Target, a WG repeat-containing protein from Sphingobacterium: MGILDDNFHIICQPEYDHIGPFYDGRAWVIKGQKGGFVNSAFRLVIPIEYDCVEAYALGFTRVEKDGEAFYIDVHGKRIQPSDTEIAERRNAIERRNTGFFEFSS

Starting design, a 94-residue minibinder: SSLRNMKIKLNVNGKIYEAYGDVSSEELRKAVVRALEELLKKHPDLKFTKIDVYADEEIGFIELIIIAGNKEINLLAIKSGDKWLAAYYIEDLQ

The predicted pose of the binder on its target:
Amino acid sequence: MGILDDNFHIICQPEYDHIGPFYDGRAWVIKGQKGGFVNSAFRLVIPIEYDCVEAYALGFTRVEKDGEAFYIDVHGKRIQPSDTEIAERRNAIERRNTGFFEFSS
Amino acid sequence: SSLRNMKIKLNVNGKIYEAYGDVSSEELRKAVVRALEELLKKHPDLKFTKIDVYADEEIGFIELIIIAGNKEINLLAIKSGDKWLAAYYIEDLQ
């Protein structure tokens, strides 16, 4: 939880352990053993509460919480995509070539 | 032109690359060079031909849109303590 400023919003710059790339305006972040998502302004828009997170594709992603896997949209609302949408998302993800690194400047 | 269209030169492993965008800060410039060096360590066959930089020094992030032959690389880096955490993806341009 960040410090509220007088301009009505939470300004939070928590240190994250890991970050994914942006897709659909969302990038996953990891802090401790849990994951959430930030938007392009680096604001936490989907709370850090999931045991597993994945990059978004085609407007939704798969998360796990308390042993249950399910899908959420870009607003964090649980949805049930069709089998076709799930397959299309998987194909889009399989075409991605991603990587990660750390550096000091 | 706006600051986003500024051309700068980056020395990456002894080779000079032209980049476009918001890299007027020396700290951001060093971070961009370091990110490109690390990317080339992981993918030594990439030959960068265009580099667009978007950054916010106050928040501590860098976004790079890179063209390398028939590939596009999108890289995001965020400052976390004394280090930068980077994530990227590579797509084929068809």

The site combines the target's C-terminal segment, N97 to S105, with a patch formed by Y16, I19 to Y23, and F42. Binder strand 6 pairs with the C-terminal segment through backbone hydrogen bonds, helix 1 covers target F101 and F103, and strands 4 and 5 face the patch. All structures and binding outcomes are computed from a predicted interface, and none is measured.

## Trial 1: Y89->P

In terms of binding, Y89->P is predicted to leave the binder on par with the starting design, which remains the current lead. Tyrosine, on strand 6, rests against target P21, Y23 and T98. Proline keeps P21 and Y23, while binder Y54 and E63 pick up target F42. The aromatic ring appears dispensable.

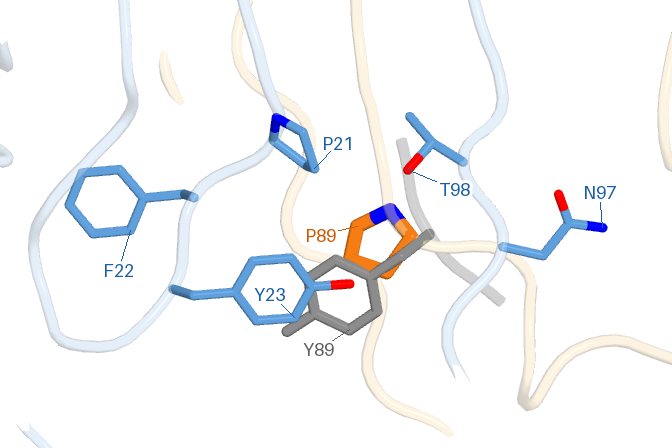
Y89->P, with the old side chain in gray, the new one in orange, and target residues including P21, Y23 and T98 in blue. The close-ups each come from a single predicted structure, whose polar contacts are dashed; the description keeps to bonds found in a majority of the models.

## Trial 2: F61->P

With F61->P, the complex is expected to form about as readily as before, and the substitution is not kept. Both phenylalanine and proline touch target F42 from strand 4, so this contact does not seem to require an aromatic partner.

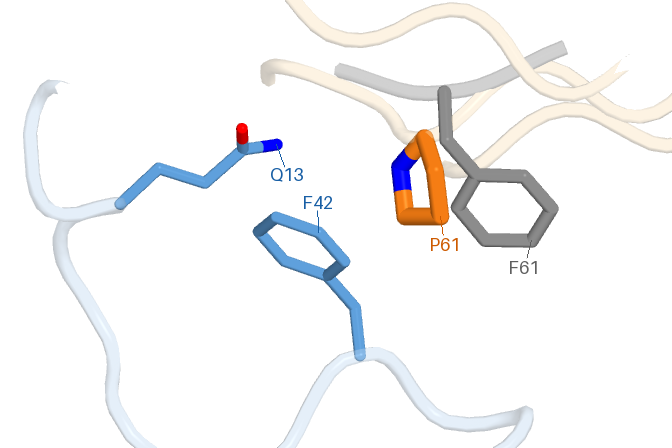
F61->P beside target Q13 and F42.

## Trial 3: K42->L

According to the model, K42->L leaves binding essentially unaffected, so the current lead stands. Lysine, in helix 1, lies against target F101, as does leucine. The hydrocarbon part of lysine probably supplies this contact, with little help from its charge.

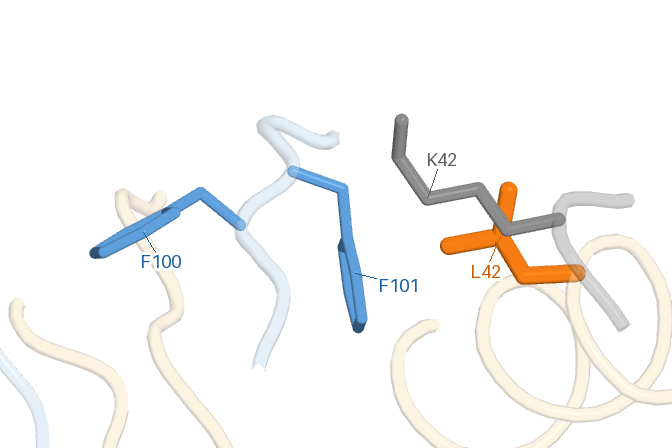
K42->L with target F100 and F101.

## Trial 4: R34->L

The prediction for R34->L is little change in binding, and arginine stays. Leucine preserves this helix 1 position's packing against target F103 and S105 but cannot donate arginine's hydrogen bond to the S104 backbone. New contacts from binder K30 and A31 may compensate.

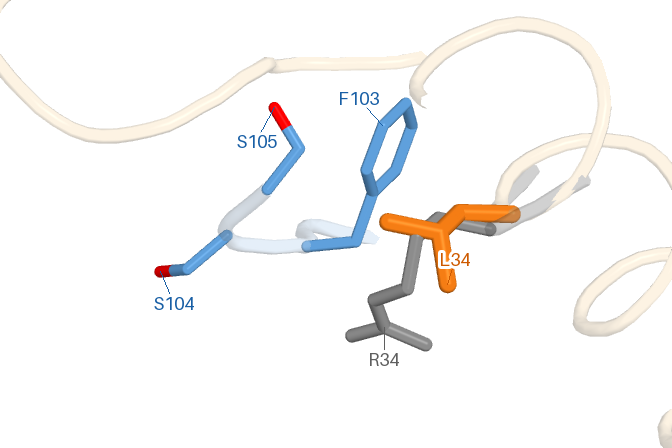
R34->L alongside target F103, S104 and S105.

## Trial 5: F61->H

The computed outcome of F61->H is no real change in binding, leaving the current lead in place. Histidine takes over phenylalanine's contact with target F42. Together with the proline result, this suggests that the strand 4 position tolerates differences in both shape and polarity.

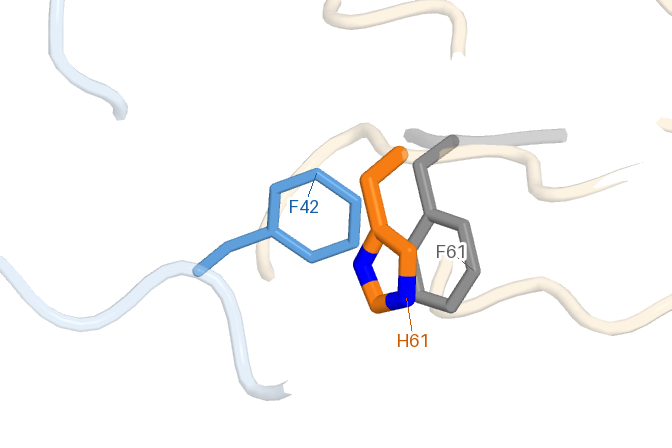
F61->H next to target F42.

## Trial 6: E58->Q

E58->Q gives a binder predicted to match the current lead, and is not adopted. The loop glutamate only grazes target Q13, and glutamine is similarly marginal against target I10. With so little contact, removing the charge plausibly matters little.

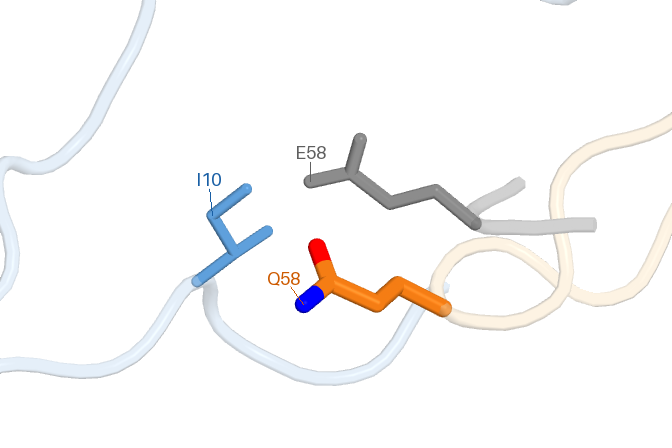
E58->Q with target I10.

## Trial 7: A86->R

If the binder undergoes A86->R, the complex is expected to form far less readily, so alanine stays. Alanine sits within strand 6, packing against target F101 and pairing with its backbone. The arginine variant cannot be placed reliably on the target, so its contacts are unknown. A long, charged side chain may simply not fit where the strands meet.

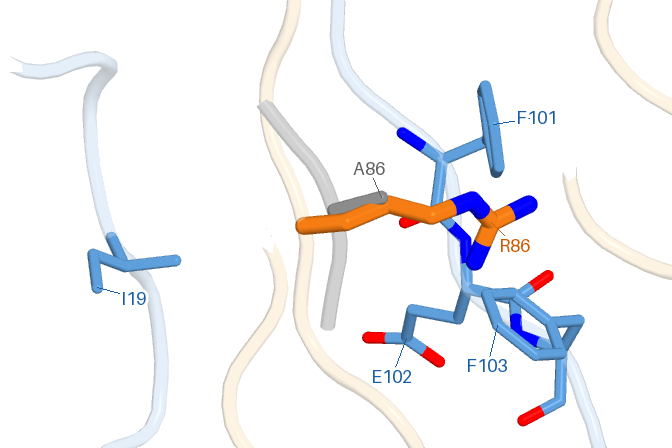
A86->R laid onto the earlier design's pose, with target I19, F101, E102 and F103.

## Trial 8: A31->I

In the model, A31->I leaves binding much as it is, and the current lead is unchanged. Alanine, in helix 1, scarcely reaches target F103 and S105, whereas isoleucine packs against F103. Binder R34 and W84 lose contacts with target S105, possibly cancelling the added hydrophobic packing.

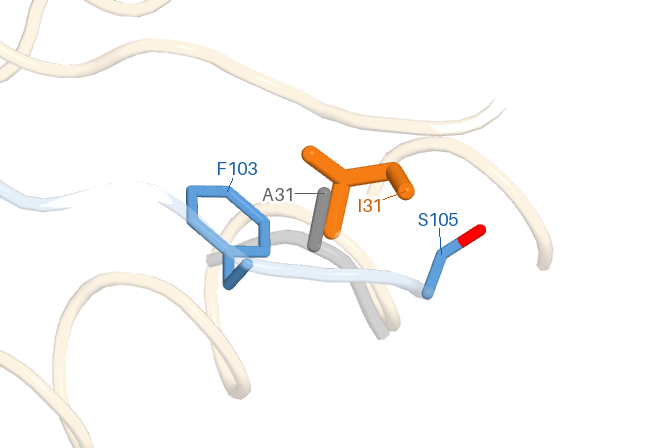
A31->I near target F103 and S105.

## Trial 9: L85->I

For L85->I, the computed verdict is similar binding, and leucine is retained. On strand 6, leucine contacts target E102, while isoleucine also reaches H18 and I19. The wider reach brings no evident benefit, suggesting that either aliphatic shape serves.

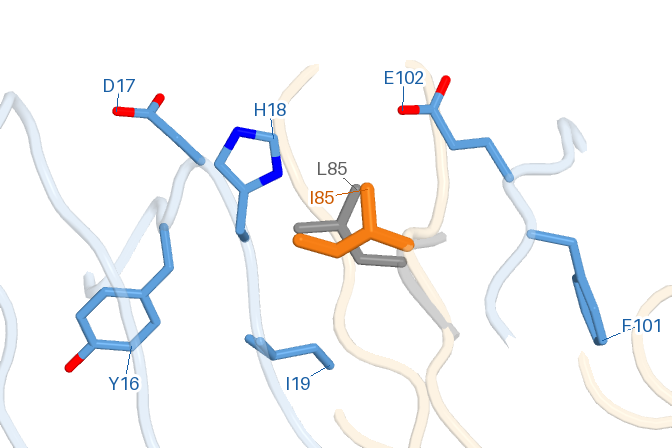
L85->I among target residues including H18, I19 and E102.

## Trial 10: Y89->D

The predicted outcome of Y89->D is a large gain in binding, and this variant becomes the current lead. Tyrosine's packing against target P21, Y23 and T98 gives way to hydrogen bonds with Y23 and T98 and packing against Y23 and R96. Binder N74 also gains a hydrogen bond to the target F22 backbone.

A short carboxylate suits hydroxyl donors and a nearby arginine. Since proline removes the ring without benefit, these polar interactions are a likelier explanation than reduced bulk alone.

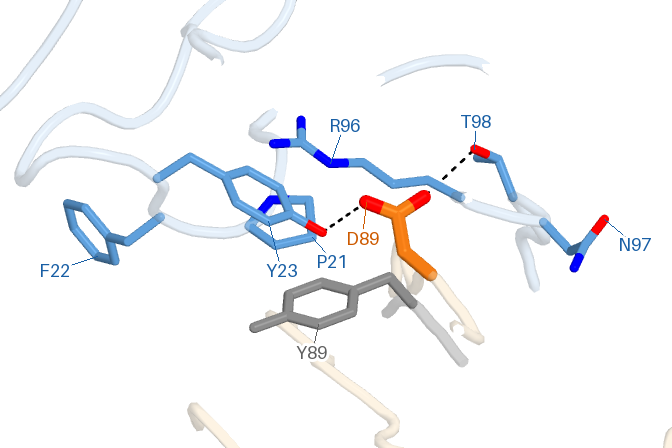
Y89->D with target P21, Y23, R96 and T98.

## Trial 11: A87->N

A87->N is predicted to make the binder far inferior to the current lead, and is discarded. Alanine, on strand 6, touches target F100. Asparagine instead meets G20 and P21 and hydrogen-bonds to the I19 backbone, while binder N74 and L76 lose contacts along target G20 to F22. The larger polar group probably disrupts a tight junction at a cost its hydrogen bond cannot repay.

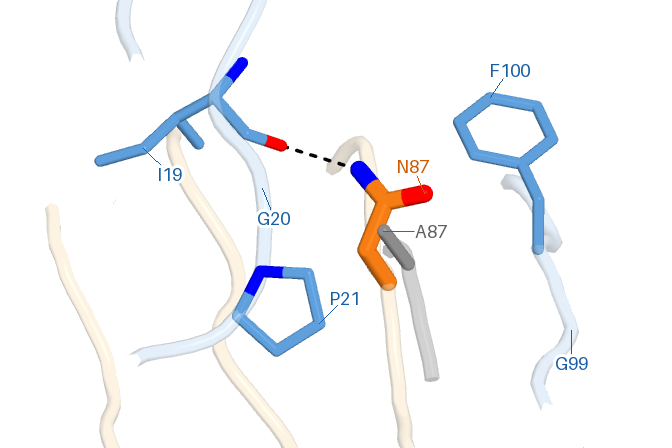
A87->N beside target I19, G20, P21 and F100.

## Trial 12: I78->M

With I78->M, the complex is expected to form less readily, so isoleucine stays. Both residues contact target Y16 and I19 from strand 5, which leaves the decline unexplained locally. Elsewhere, some contacts appear, but binder N74 separates from target P21 and F22. Flexible methionine may hold the strand less firmly than β-branched isoleucine.

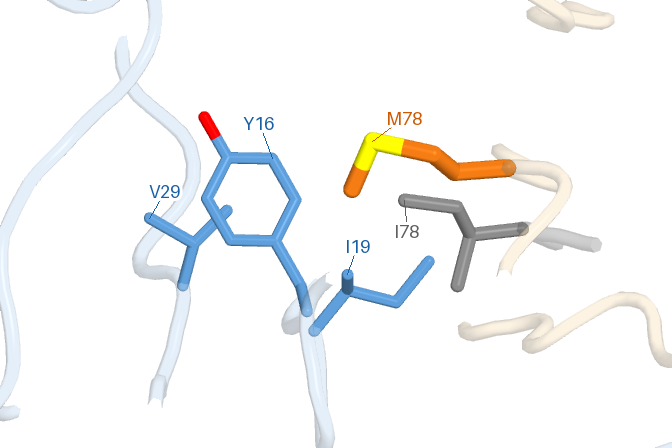
I78->M with target Y16, I19 and V29.

## Trial 13: I59->W

According to the model, I59->W sharply decreases binding, and it is not carried forward. The loop isoleucine lies against target P14 and F42. Tryptophan keeps P14 but trades F42 for Q13, and binder N74 and L76 lose contacts along target G20 to F22. The bulky indole may shift how this side of the binder sits.

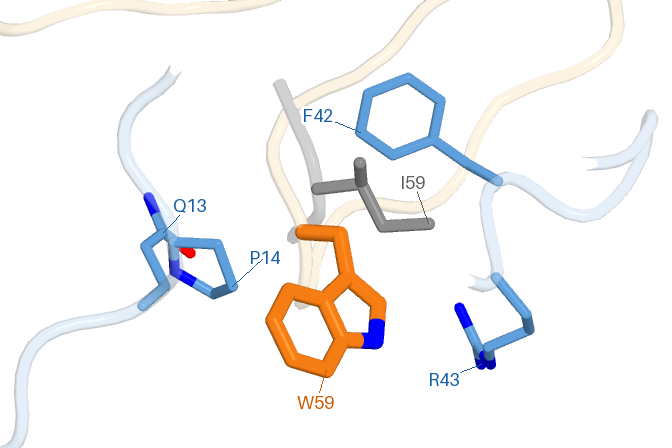
I59->W near target Q13, P14, F42 and R43.

## Trial 14: E58->R

The prediction for E58->R is poorer binding, and the current lead stands. Glutamate brushes target Q13, while arginine finds no stable partner, so direct contacts explain little. Because neutral glutamine is tolerated in the starting design, added positive charge or length is a likelier cause than loss of the acid.

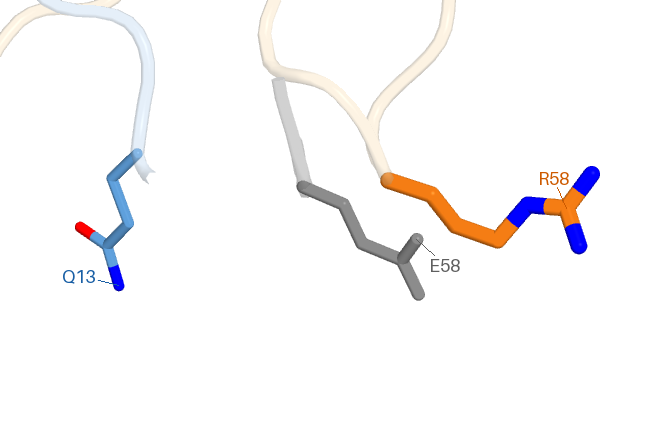
E58->R with target Q13.

## Trial 15: L76->H

The computed outcome of L76->H is a gain in binding, and it joins Y89->D in the current lead. Leucine, on strand 5, lies across target I19 to F22. Histidine retains packing against P21 and F22 and adds a hydrogen bond to the G20 backbone. A ring that both packs and satisfies a backbone polar group may outweigh the accompanying loss of binder N74's hydrogen bond to target F22.

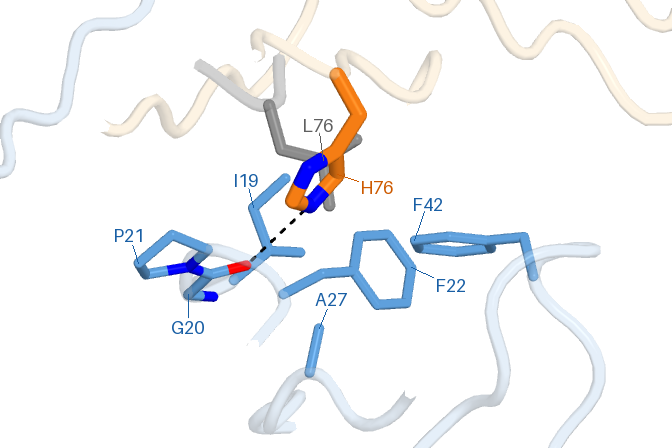
L76->H among target I19, G20, P21, F22 and F42.

## Trial 16: L85->Y

In predicted binding, L85->Y falls far below the current lead and is dropped. Leucine now contacts target Y16, H18, I19 and E102, but tyrosine keeps only H18 and E102. Binder H76 also loses its hydrogen bond to target G20. Given the earlier tolerance of isoleucine, this space seems to suit a medium aliphatic group better than a long phenolic one.

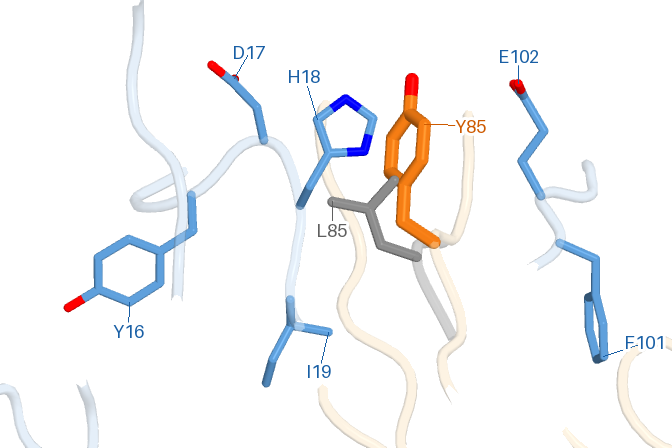
L85->Y with target Y16, H18, I19 and E102.

## Trial 17: W84->F

After W84->F, the complex is expected to form more readily, and the substitution is added to the current lead. Both strand 6 residues pack against target F103 and pair with its backbone. Tryptophan's hydrogen bond to target S105 becomes a packing contact, and binder D82 gains a backbone hydrogen bond with S105. The smaller ring may let the strand pairing extend to the target's terminus.

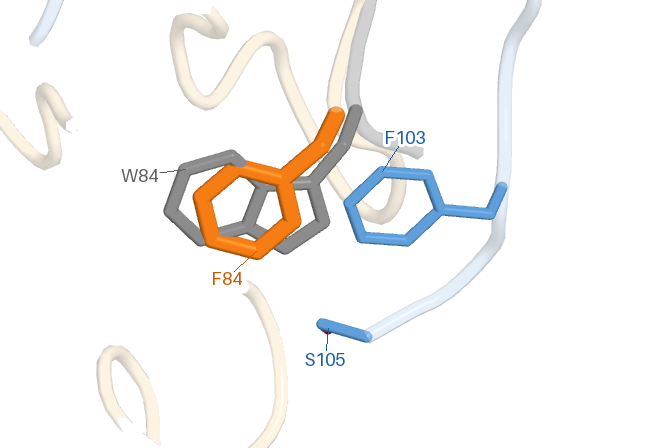
W84->F beside target F103 and S105.

## Trial 18: D82->S

In the model, D82->S leaves binding about the same, so aspartate is retained. Serine preserves this loop position's backbone pairing with target S105 and adds another backbone-mediated hydrogen bond to it. The interaction probably depends more on the main chain than on the side chain.

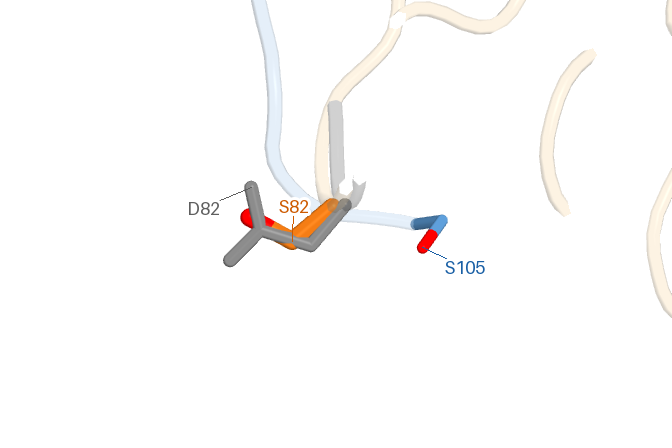
D82->S next to target S105.

## Trial 19: K42->V

The computed verdict on K42->V is essentially unaffected binding, and the current lead stays. Shorter valine loses lysine's contact with target F101, while binder D56 gains a salt bridge to target R43. Taken with the leucine result, this suggests that the helix 1 contact is minor or easily offset.

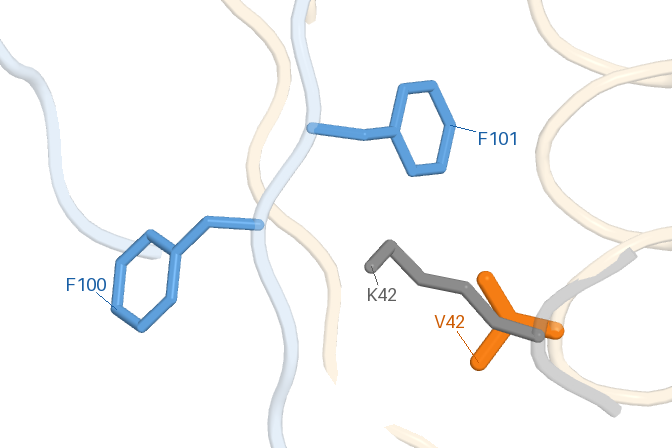
K42->V with target F100 and F101.

## Final design and target preferences

The best design overall carries L76->H/W84->F/Y89->D. It is predicted to bind far better than the starting design, and its interface is modelled with confidence.

Final sequence: SSLRNMKIKLNVNGKIYEAYGDVSSEELRKAVVRALEELLKKHPDLKFTKIDVYADEEIGFIELIIIAGNKEINLHAIKSGDKFLAAYDIEDLQ

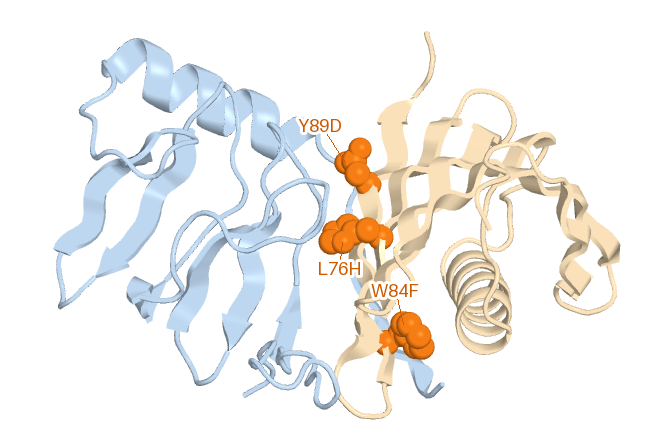
The final complex, with the target in pale blue, the binder in pale orange, and side chains that differ from the start as orange spheres.

The predictions favor a binder that pairs along the target's C-terminal segment, with the backbones of binder positions 82, 84, 86, 88 and 90 meeting target S105, F103, F101, G99 and N97, respectively. They prefer phenylalanine to tryptophan at binder position 84, a short acidic side chain at 89 facing target Y23 and T98, and histidine at 76 to combine packing with a hydrogen bond to target G20.

They also favor keeping small residues at binder positions 86 and 87, a medium aliphatic residue at 85, and isoleucine at 59 and 78. The choices to avoid are arginine at 58 or 86, asparagine at 87, tyrosine at 85, tryptophan at 59 and methionine at 78. Binder positions 31, 34, 42, 61 and 82 tolerate the substitutions tried without predicted benefit. Overall, the modelled interface favors compact side chains where the strands meet, with polar groups placed where they have both room and a partner.